# Mutating an antibody Fv against an ATP synthase delta/epsilon domain

This site posed a problem of mixed chemistry: a binder had to cover hydrophobic side chains on β-strands while accommodating the acidic residues and exposed backbone around them. The target was the ATP synthase F1 complex delta/epsilon subunit N-terminal domain-containing protein from an unclassified Candidatus Omnitrophota. All structures and binding changes here were computed, not measured.

Target: MAPSYKLRVITPHGEAYSGDVTHTLLPAEDGLVGVLAHHAPYVTSSQGGPLRIRETDGSEKVFRVGIGFFEVAHNEATFLTQSFTSTLSH

Starting Fv: VH: QVQLQESGPGLVKPSETLSLTCTVSGFSISDDVWSWIRQPPGKGLEWIGYIFSSSYTRFHSPLKSRVTISVDTSKNQFSLKLSSVTAADTAVYYCAKMDMRGKKKKLPAGIYVYWGQGTLVTVSS VL: DIQMTQSPSSLSASVGDRVTITCRASENIKNRLAWYQQKQGKAPKLLLYAASSLADGVPSRFSGSGSGTDYTLTISSLQPEDFATYFCQHTLAYKFTFGQGTKLEIK

Backbone model:
């Protein structure tokens, strides 16, 4: 089983996502950044865009996030953002 | 224009709780990350913690057991409580805002553009 | 924690001088560095972010450079209003650690 970490996405309306994930691809300050389990402590701002995650069951999901901040430390990641919406597959 | 102002007692006795309030004007408090930062006299700045979304907080680890940060959206205020204070907690306390909503220029996380005037809190018997 | 060490801790200079202040991080902070100016009795004011990007309203005599662990703030022609303490801050990870400050006195 691939190593995992807890991801939470928090909006002004509360916690919009919580799950165990093996990878997160997020729109960071300098472009898209991939985060694996046991990532070194890291913080970045985000102007928003696609957030791609891989959950522990191997499924991949794509969301849209707004402006915000992403932080990871101690195998826990939190995305603080103005908005979070599902993307339907087409 | 965004303005922040600290208020609260300037003198606190050892072992008691330091309690400060930051009043925000020109901006809704529910939309951004709001922080407390302190500066002991003649020393550097120390980040204390922040609050986002009225309930999500993060604290400087050595202070975590003693710190509470809360929001009162009806008054557009956020507050700091620091329990069991000692002389080491004497400092100028600032409230500050991380700018999540830059329009044309994004700022890196952890950058503080808006600060209160600061209020000195002295811990003394 | 990432430690930030500034040098010098204080310096004196004359109006018109070129002044350089150095900030060293205990590990690579990947240009995630800000500089603040703090006048006595006032809150800090952002000067630069991302090592070299000038904040809005900041005079062009202020500039920043560096990479990795070593960063520099330069004032190209010192003005009387530049008397202040200057702080660097990393923004790579929590806890956004600040340097201990450099006090700039004008002769």
């Amino acid at each position: 089983m691939a190593p995992s970490y807890k991801l939470r996405v928090i909006t002004p309306h509360g916690e919009a996502y919580s799950g165990d994930v093996t990878h997160t691809l997020l729109p960071a300050e300098d472009g898209l950044v991939g985060v694996l389990a046991h990532h070194a402590p890291y913080v970045t701002s985000s102007q928003g865009g696609p957030l791609r995650i891989r959950e522990t069951d191997g499924s991949e999901k794509v969301f849209r996030v707004g402006i915000g901040f992403f932080e990871v430390a101690h195998n826990e990641a939190t995305f603080l953002t103005q908005s979070f919406t599902s993307t339907l597959s087409h | 224009q965004v303005q922040l102002q600290e208020s609260g007692p300037g003198l606190v006795k050892p072992s008691e709780t330091l309690s400060l309030t930051c009043t925000v004007s020109g901006f809704s408090i529910s939309d951004d990350v709001w922080s407390w930062i302190r500066q002991p006299p003649g020393k550097g700045l120390e980040w204390i913690g922040y609050i986002f979304s009225s309930s999500y907080t993060r604290f400087h680890s050595p202070l975590k057991s003693r710190v509470t940060i809360s929001v009162d959206t009806s008054k557009n205020q956020f507050s700091l409580k620091l329990s069991s204070v000692t002389a080491a907690d004497t400092a100028v306390y600032y409230c500050a805002k991380m700018d999540m909503r830059g329009k044309k220029k994004k700022l890196p996380a952890g950058i503080y553009v808006y600060w209160g005037q600061g209020t000195l809190v002295t811990v003394s018997s | 924690d990432i430690q930030m060490t500034q040098s010098p801790s204080s310096l004196s200079a004359s109006v018109g001088d070129r002044v350089t202040i150095t900030c060293r991080a205990s590990e690579n902070i990947k240009n995630r560095l800000a500089w603040y100016q703090q006048k006595q009795g006032k809150a800090p004011k952002l000067l630069l972010y991302a090592a070299s990007s000038l904040a809005d309203g900041v005079p062009s005599r202020f500039s920043g450079s560096g990479s990795g662990t070593d960063y520099t703030l330069t004032i190209s022609s010192l003005q009387p209003e530049d008397f202040a303490t200057y702080f660097c801050q990393h923004t790579l990870a929590y806890k956004f650690t600040f340097g201990q400050g450099t006090k700039l006195e004008i002769k």

Binder residues are marked HC (heavy chain) or LC (light chain) and numbered sequentially along each chain. Unmarked residues belong to the target.

## HC R58W/HC A109S

HC R58W/HC A109S was predicted to be strongly unfavorable for binding. HC R58 in CDR-H2 had formed a salt bridge with E71, and HC A109 in CDR-H3 had rested against F69. The variant had no reliable pose, but tryptophan could not have replaced that charge pairing.

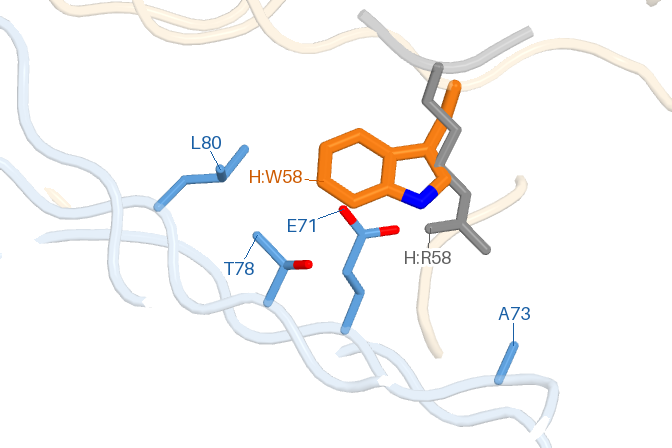
HC R58W near E71, A73, T78 and L80, laid onto the earlier pose, with the old side chain gray, the new one orange and target residues blue. Each close-up shows one of several predicted models, with close polar atoms joined by dashes; the discussion ignores those that don't recur across predictions.

## HC R58Y/HC P108Y

Compared with the running best, HC R58Y/HC P108Y was predicted to reduce affinity sharply. Again the cation facing E71 was removed, while a large ring replaced a CDR-H3 proline that had grazed E29, S45 and F69. With the pose uncertain, either mutation could have been responsible.

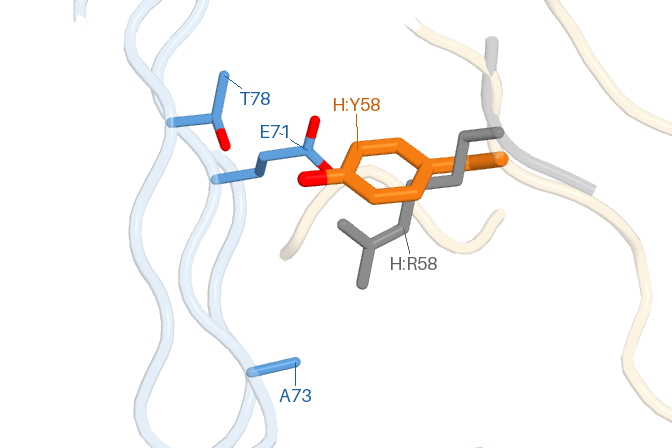
HC R58Y laid onto the earlier pose, near E71, A73 and T78.

## HC D31L/HC P108E

Under HC D31L/HC P108E, predicted affinity fell steeply, and no dependable pose emerged. HC D31 in CDR-H1 had hydrogen-bonded to Q82 through its backbone, which leucine could in principle also do. The glutamate may have been repelled by E29, or the loop may have needed proline's rigidity.

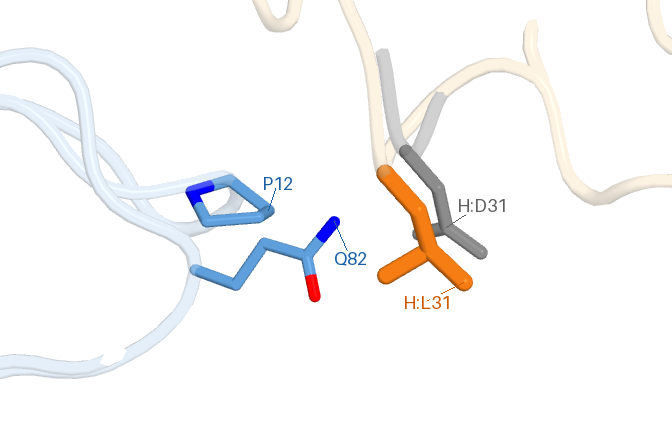
HC D31L beside P12 and Q82.

## HC Y50W/HC A109P

HC Y50W/HC A109P counted as neutral for predicted binding and was not kept. In CDR-H2, tryptophan retained the tyrosine's contact with L80 but lost its hydrogen bond to E71. HC P109 reached beyond F69 to S45, I67 and G68. The pose shifted, and gains and losses may have cancelled.

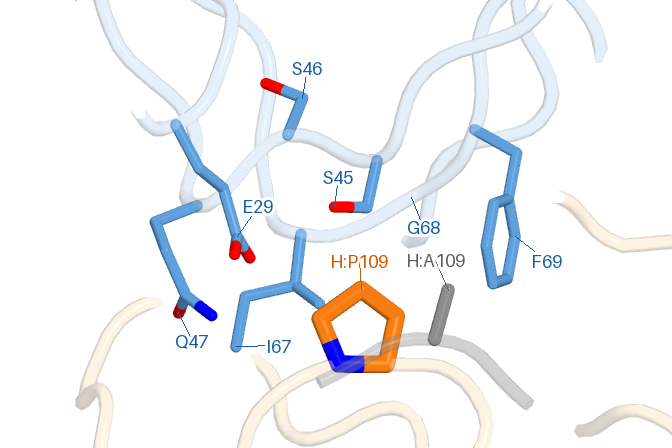
HC A109P near S45, I67, G68 and F69, with the old binder laid onto the new pose.

## HC F52Y/LC Y94I

The binder with HC F52Y/LC Y94I roughly matched the running best in predicted affinity and was set aside. HC Y52 in CDR-H2 stayed against I10, T11 and L80, exchanging contact with P12 for a hydrogen bond to the T81 backbone. In CDR-L3, LC I94 settled against V43 and E71, which the tyrosine had only brushed.

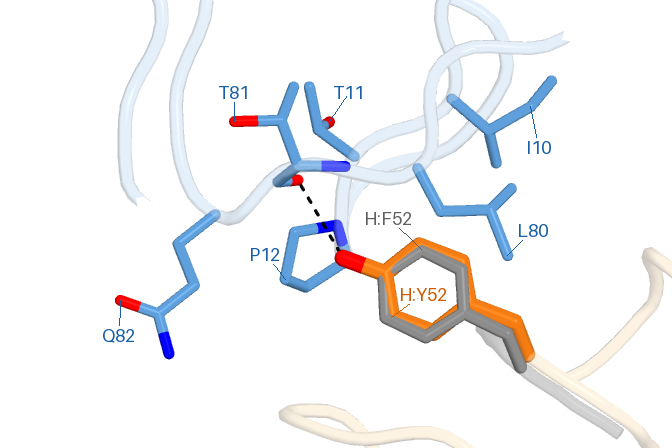
HC F52Y among I10, T11, P12, L80 and T81.

## HC D99T/LC R32Y

HC D99T/LC R32Y was highly unfavorable for predicted binding, leaving no trustworthy pose. HC D99 had only skimmed F69, whereas LC R32 in CDR-L1 had paired with E29 and hydrogen-bonded to the V43 backbone. Losing the arginine seemed the likelier cause.

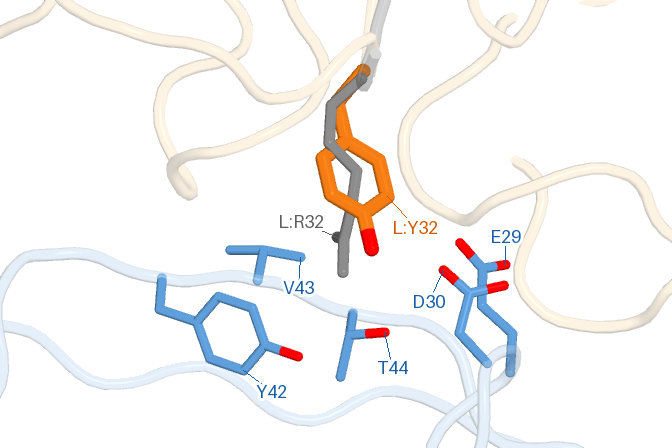
LC R32Y near E29, D30 and V43.

## HC Y50Q/LC R32P

HC Y50Q/LC R32P was predicted to leave affinity far below that of the running best. Glutamine removed the ring against L80, and proline could offer neither a charge to E29 nor a hydrogen bond to V43. No pose was secure enough to show which mattered.

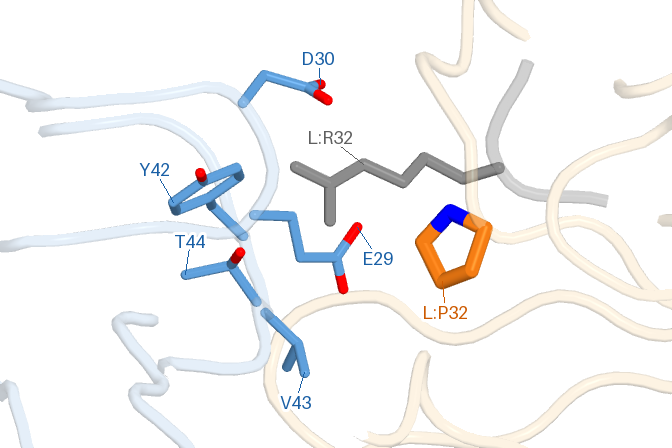
LC R32P laid onto the earlier pose, near E29, D30 and V43.

## HC M100E/HC K106H

Under HC M100E/HC K106H, modelled affinity dropped heavily and the pose became uncertain. In CDR-H3, HC M100 had lain across I67, G68, F69, L80 and Q82, and HC K106 against Q47. Burying a carboxylate in the methionine's largely nonpolar patch would probably have been costly.

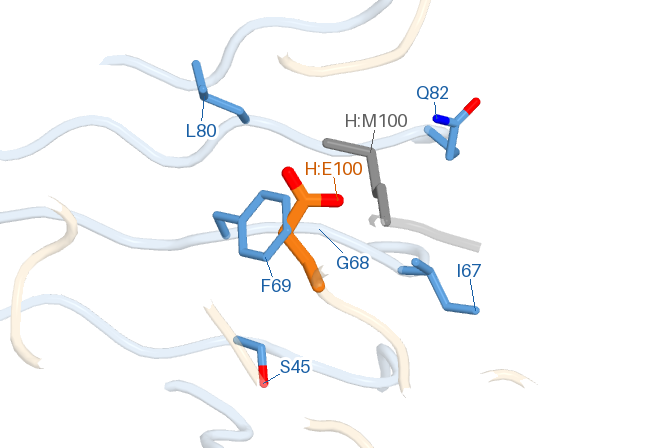
HC M100E laid onto the earlier pose, near I67, G68, F69, L80 and Q82.

## HC V33F/HC Y56G

HC V33F/HC Y56G was a heavy loser for predicted binding, with no credible pose. HC Y56 in CDR-H2 had covered R8, I10, T78 and L80 and hydrogen-bonded to E71 and T78, all beyond a glycine's reach. Phenylalanine may also have crowded F69, which HC V33 in CDR-H1 had touched.

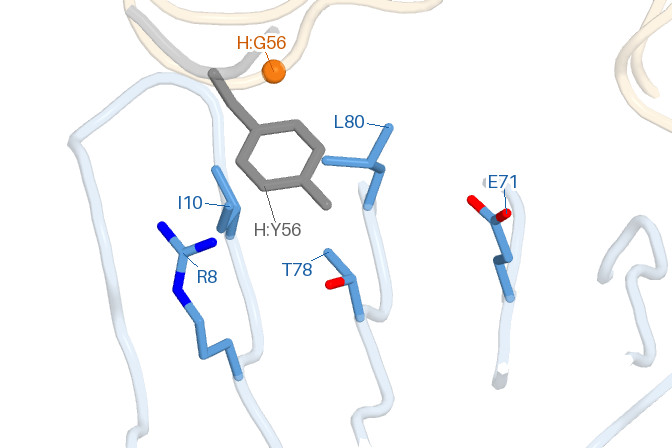
HC Y56G beside R8, I10, E71, T78 and L80.

## HC R101F/LC K95P

The binder with HC R101F/LC K95P was predicted to outbind the running best and replaced it. In CDR-H3, HC F101 kept the arginine's contact with Q82 and added I67, a suitable hydrophobic partner for a ring. LC 95 made no persistent contact as either residue, though proline may have shaped CDR-L3. HC Y50 and LC Y94 gained contact with F69, while HC M100 withdrew from I67, L80 and Q82.

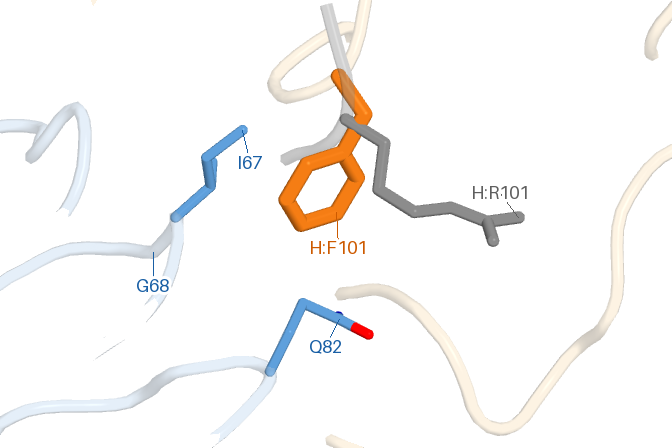
HC R101F beside I67, G68 and Q82.

## HC S53R/LC F96Y

HC S53R/LC F96Y was predicted to be very unfavorable for binding. In CDR-H2, the arginine kept the serine's contacts with P12. LC Y96 in CDR-L3 met F69 instead of V43, and LC Y94 lost V43, F69 and E71. The added hydroxyl may have disturbed this hydrophobic cluster.

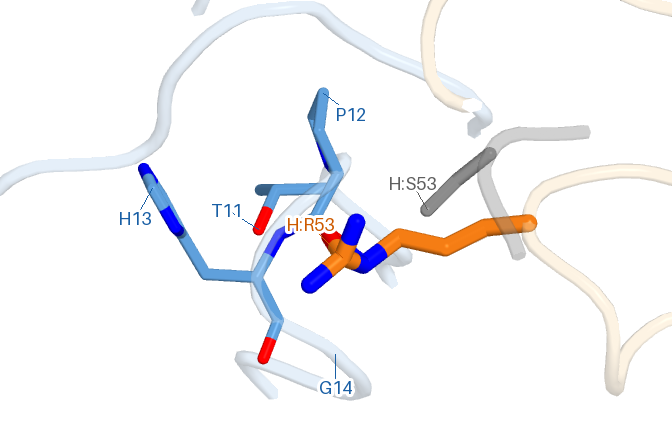
HC S53R near T11, P12, H13 and G14.

## HC R58K/HC G102S

Compared with the running best, HC R58K/HC G102S was predicted to enhance affinity, and both mutations were carried forward. Lysine preserved the E71 salt bridge. HC S102 lightly touched I67, where glycine had made no steady contact. HC K103 also reached I67 and HC K106 met Q47, suggesting that CDR-H3 had seated more closely.

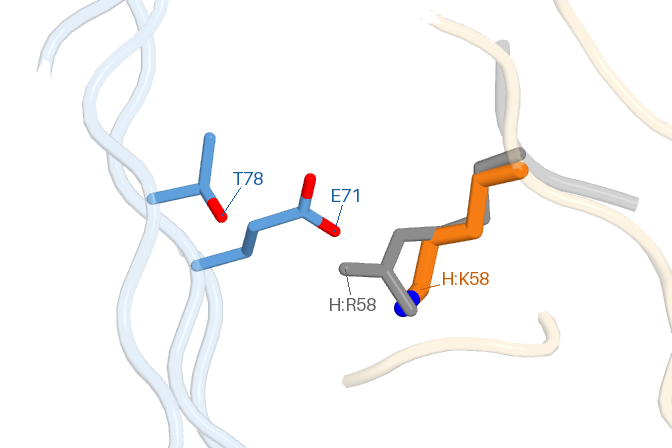
HC R58K beside E71 and T78.

## HC M100I/LC Y94L

Under HC M100I/LC Y94L, predicted affinity rose, and this variant became the running best. HC I100 held the methionine's contact with F69. LC L94 kept E71 but gave up V43 and F69. HC M98 gained F69 and HC A109 gained T44 and S45, so the benefit may have come from repacking around the mutations.

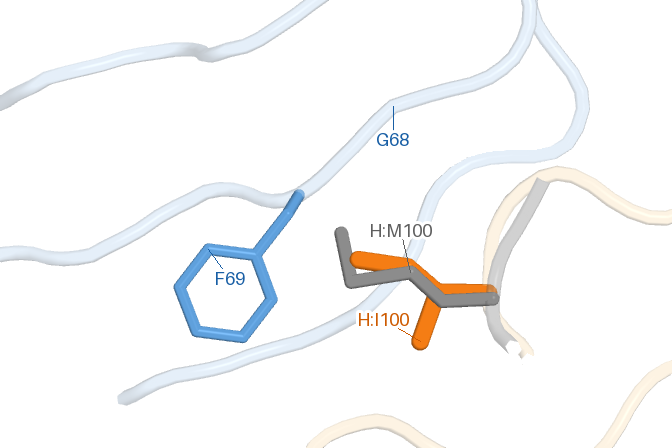
HC M100I beside G68 and F69.

## HC Y56L/HC P108Y

HC Y56L/HC P108Y lost substantial ground in predicted binding. Leucine still covered I10, T78 and L80 but could not hydrogen-bond to T78. HC Y108 pressed against E29, while HC A109 lost T44 and HC D31 lost Q82. New hydrogen bonds from HC S53 and HC K58 apparently did not compensate.

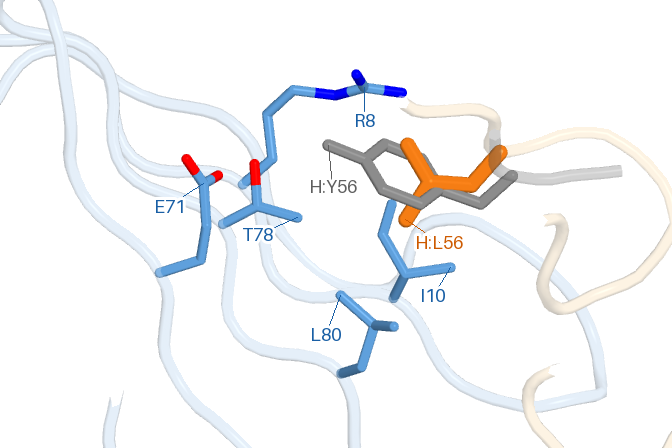
HC Y56L near I10, T78 and L80.

## HC S53Q/LC L92F

The binder with HC S53Q/LC L92F underperformed the running best in predicted affinity. Glutamine added a hydrogen bond to the P12 backbone, and LC F92 in CDR-L3 reached Y42 while retaining its backbone pairing with V43. However, HC D31 lost Q82, and HC A109 traded packing against T44 and S45 for a backbone hydrogen bond to S45. The larger side chains may have unsettled the fit.

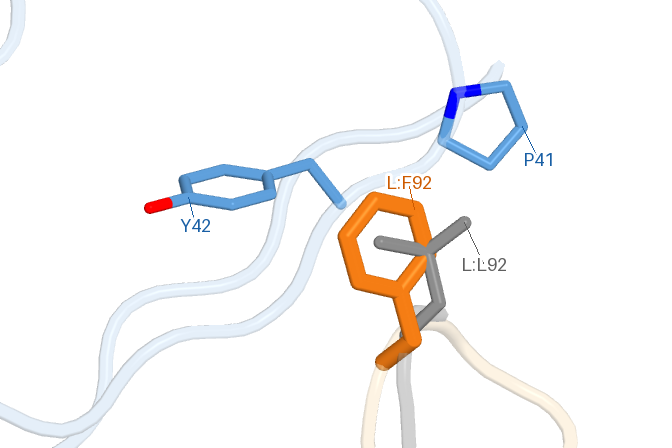
LC L92F beside P41 and Y42.

## HC K58R/HC F101R

HC K58R/HC F101R, which restored two starting residues, was unfavorable for predicted binding. HC R58 kept the E71 salt bridge, but HC R101 only grazed I67 and Q82, where phenylalanine had covered both along with G68. HC I100 also lost F69. This pointed to the ring's value, without isolating it.

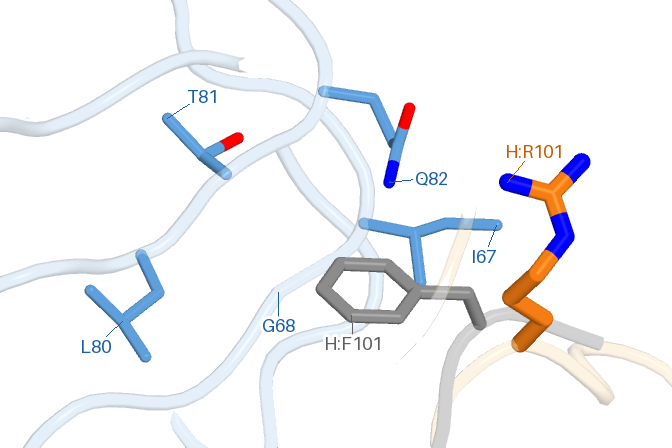
HC F101R near I67, G68 and Q82.

## What the predictions favored

The best design carried HC R58K/HC M100I/HC R101F/HC G102S/LC Y94L/LC K95P. It had a confidently modelled interface and far better predicted binding than the start.

Final Fv: VH: QVQLQESGPGLVKPSETLSLTCTVSGFSISDDVWSWIRQPPGKGLEWIGYIFSSSYTKFHSPLKSRVTISVDTSKNQFSLKLSSVTAADTAVYYCAKMDIFSKKKKLPAGIYVYWGQGTLVTVSS VL: DIQMTQSPSSLSASVGDRVTITCRASENIKNRLAWYQQKQGKAPKLLLYAASSLADGVPSRFSGSGSGTDYTLTISSLQPEDFATYFCQHTLALPFTFGQGTKLEIK

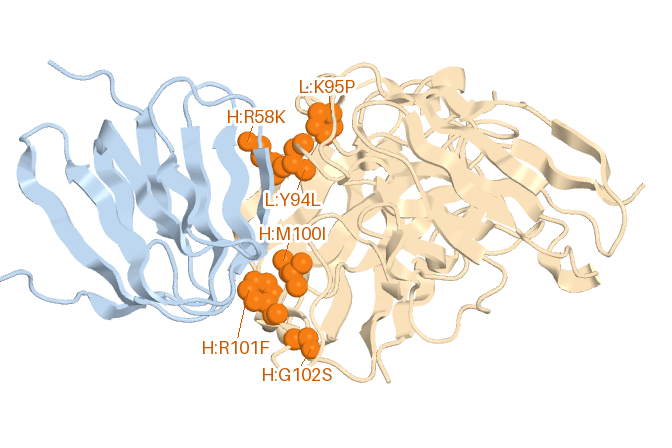
The final complex, with the target pale blue, the binder pale orange and mutated side chains as orange spheres.

Mutations always came in pairs, so individual preferences remained inferences. The predictions favored nonpolar side chains around F69, supplied by HC Y50, HC M98, HC I100 and HC A109, with HC F101 covering I67. The I10/L80 patch suited aromatic rings at HC 52 and HC 56, the latter with a hydroxyl for T78. E71 called for a cation at HC 58. V43 was held by the LC L92 backbone, LC R32 and LC F96.

The changes to avoid, judging by the variants that carried them, were removing the charge at HC 58 or LC 32, placing an acid at HC 100, shrinking HC Y56, enlarging HC S53 and replacing HC P108.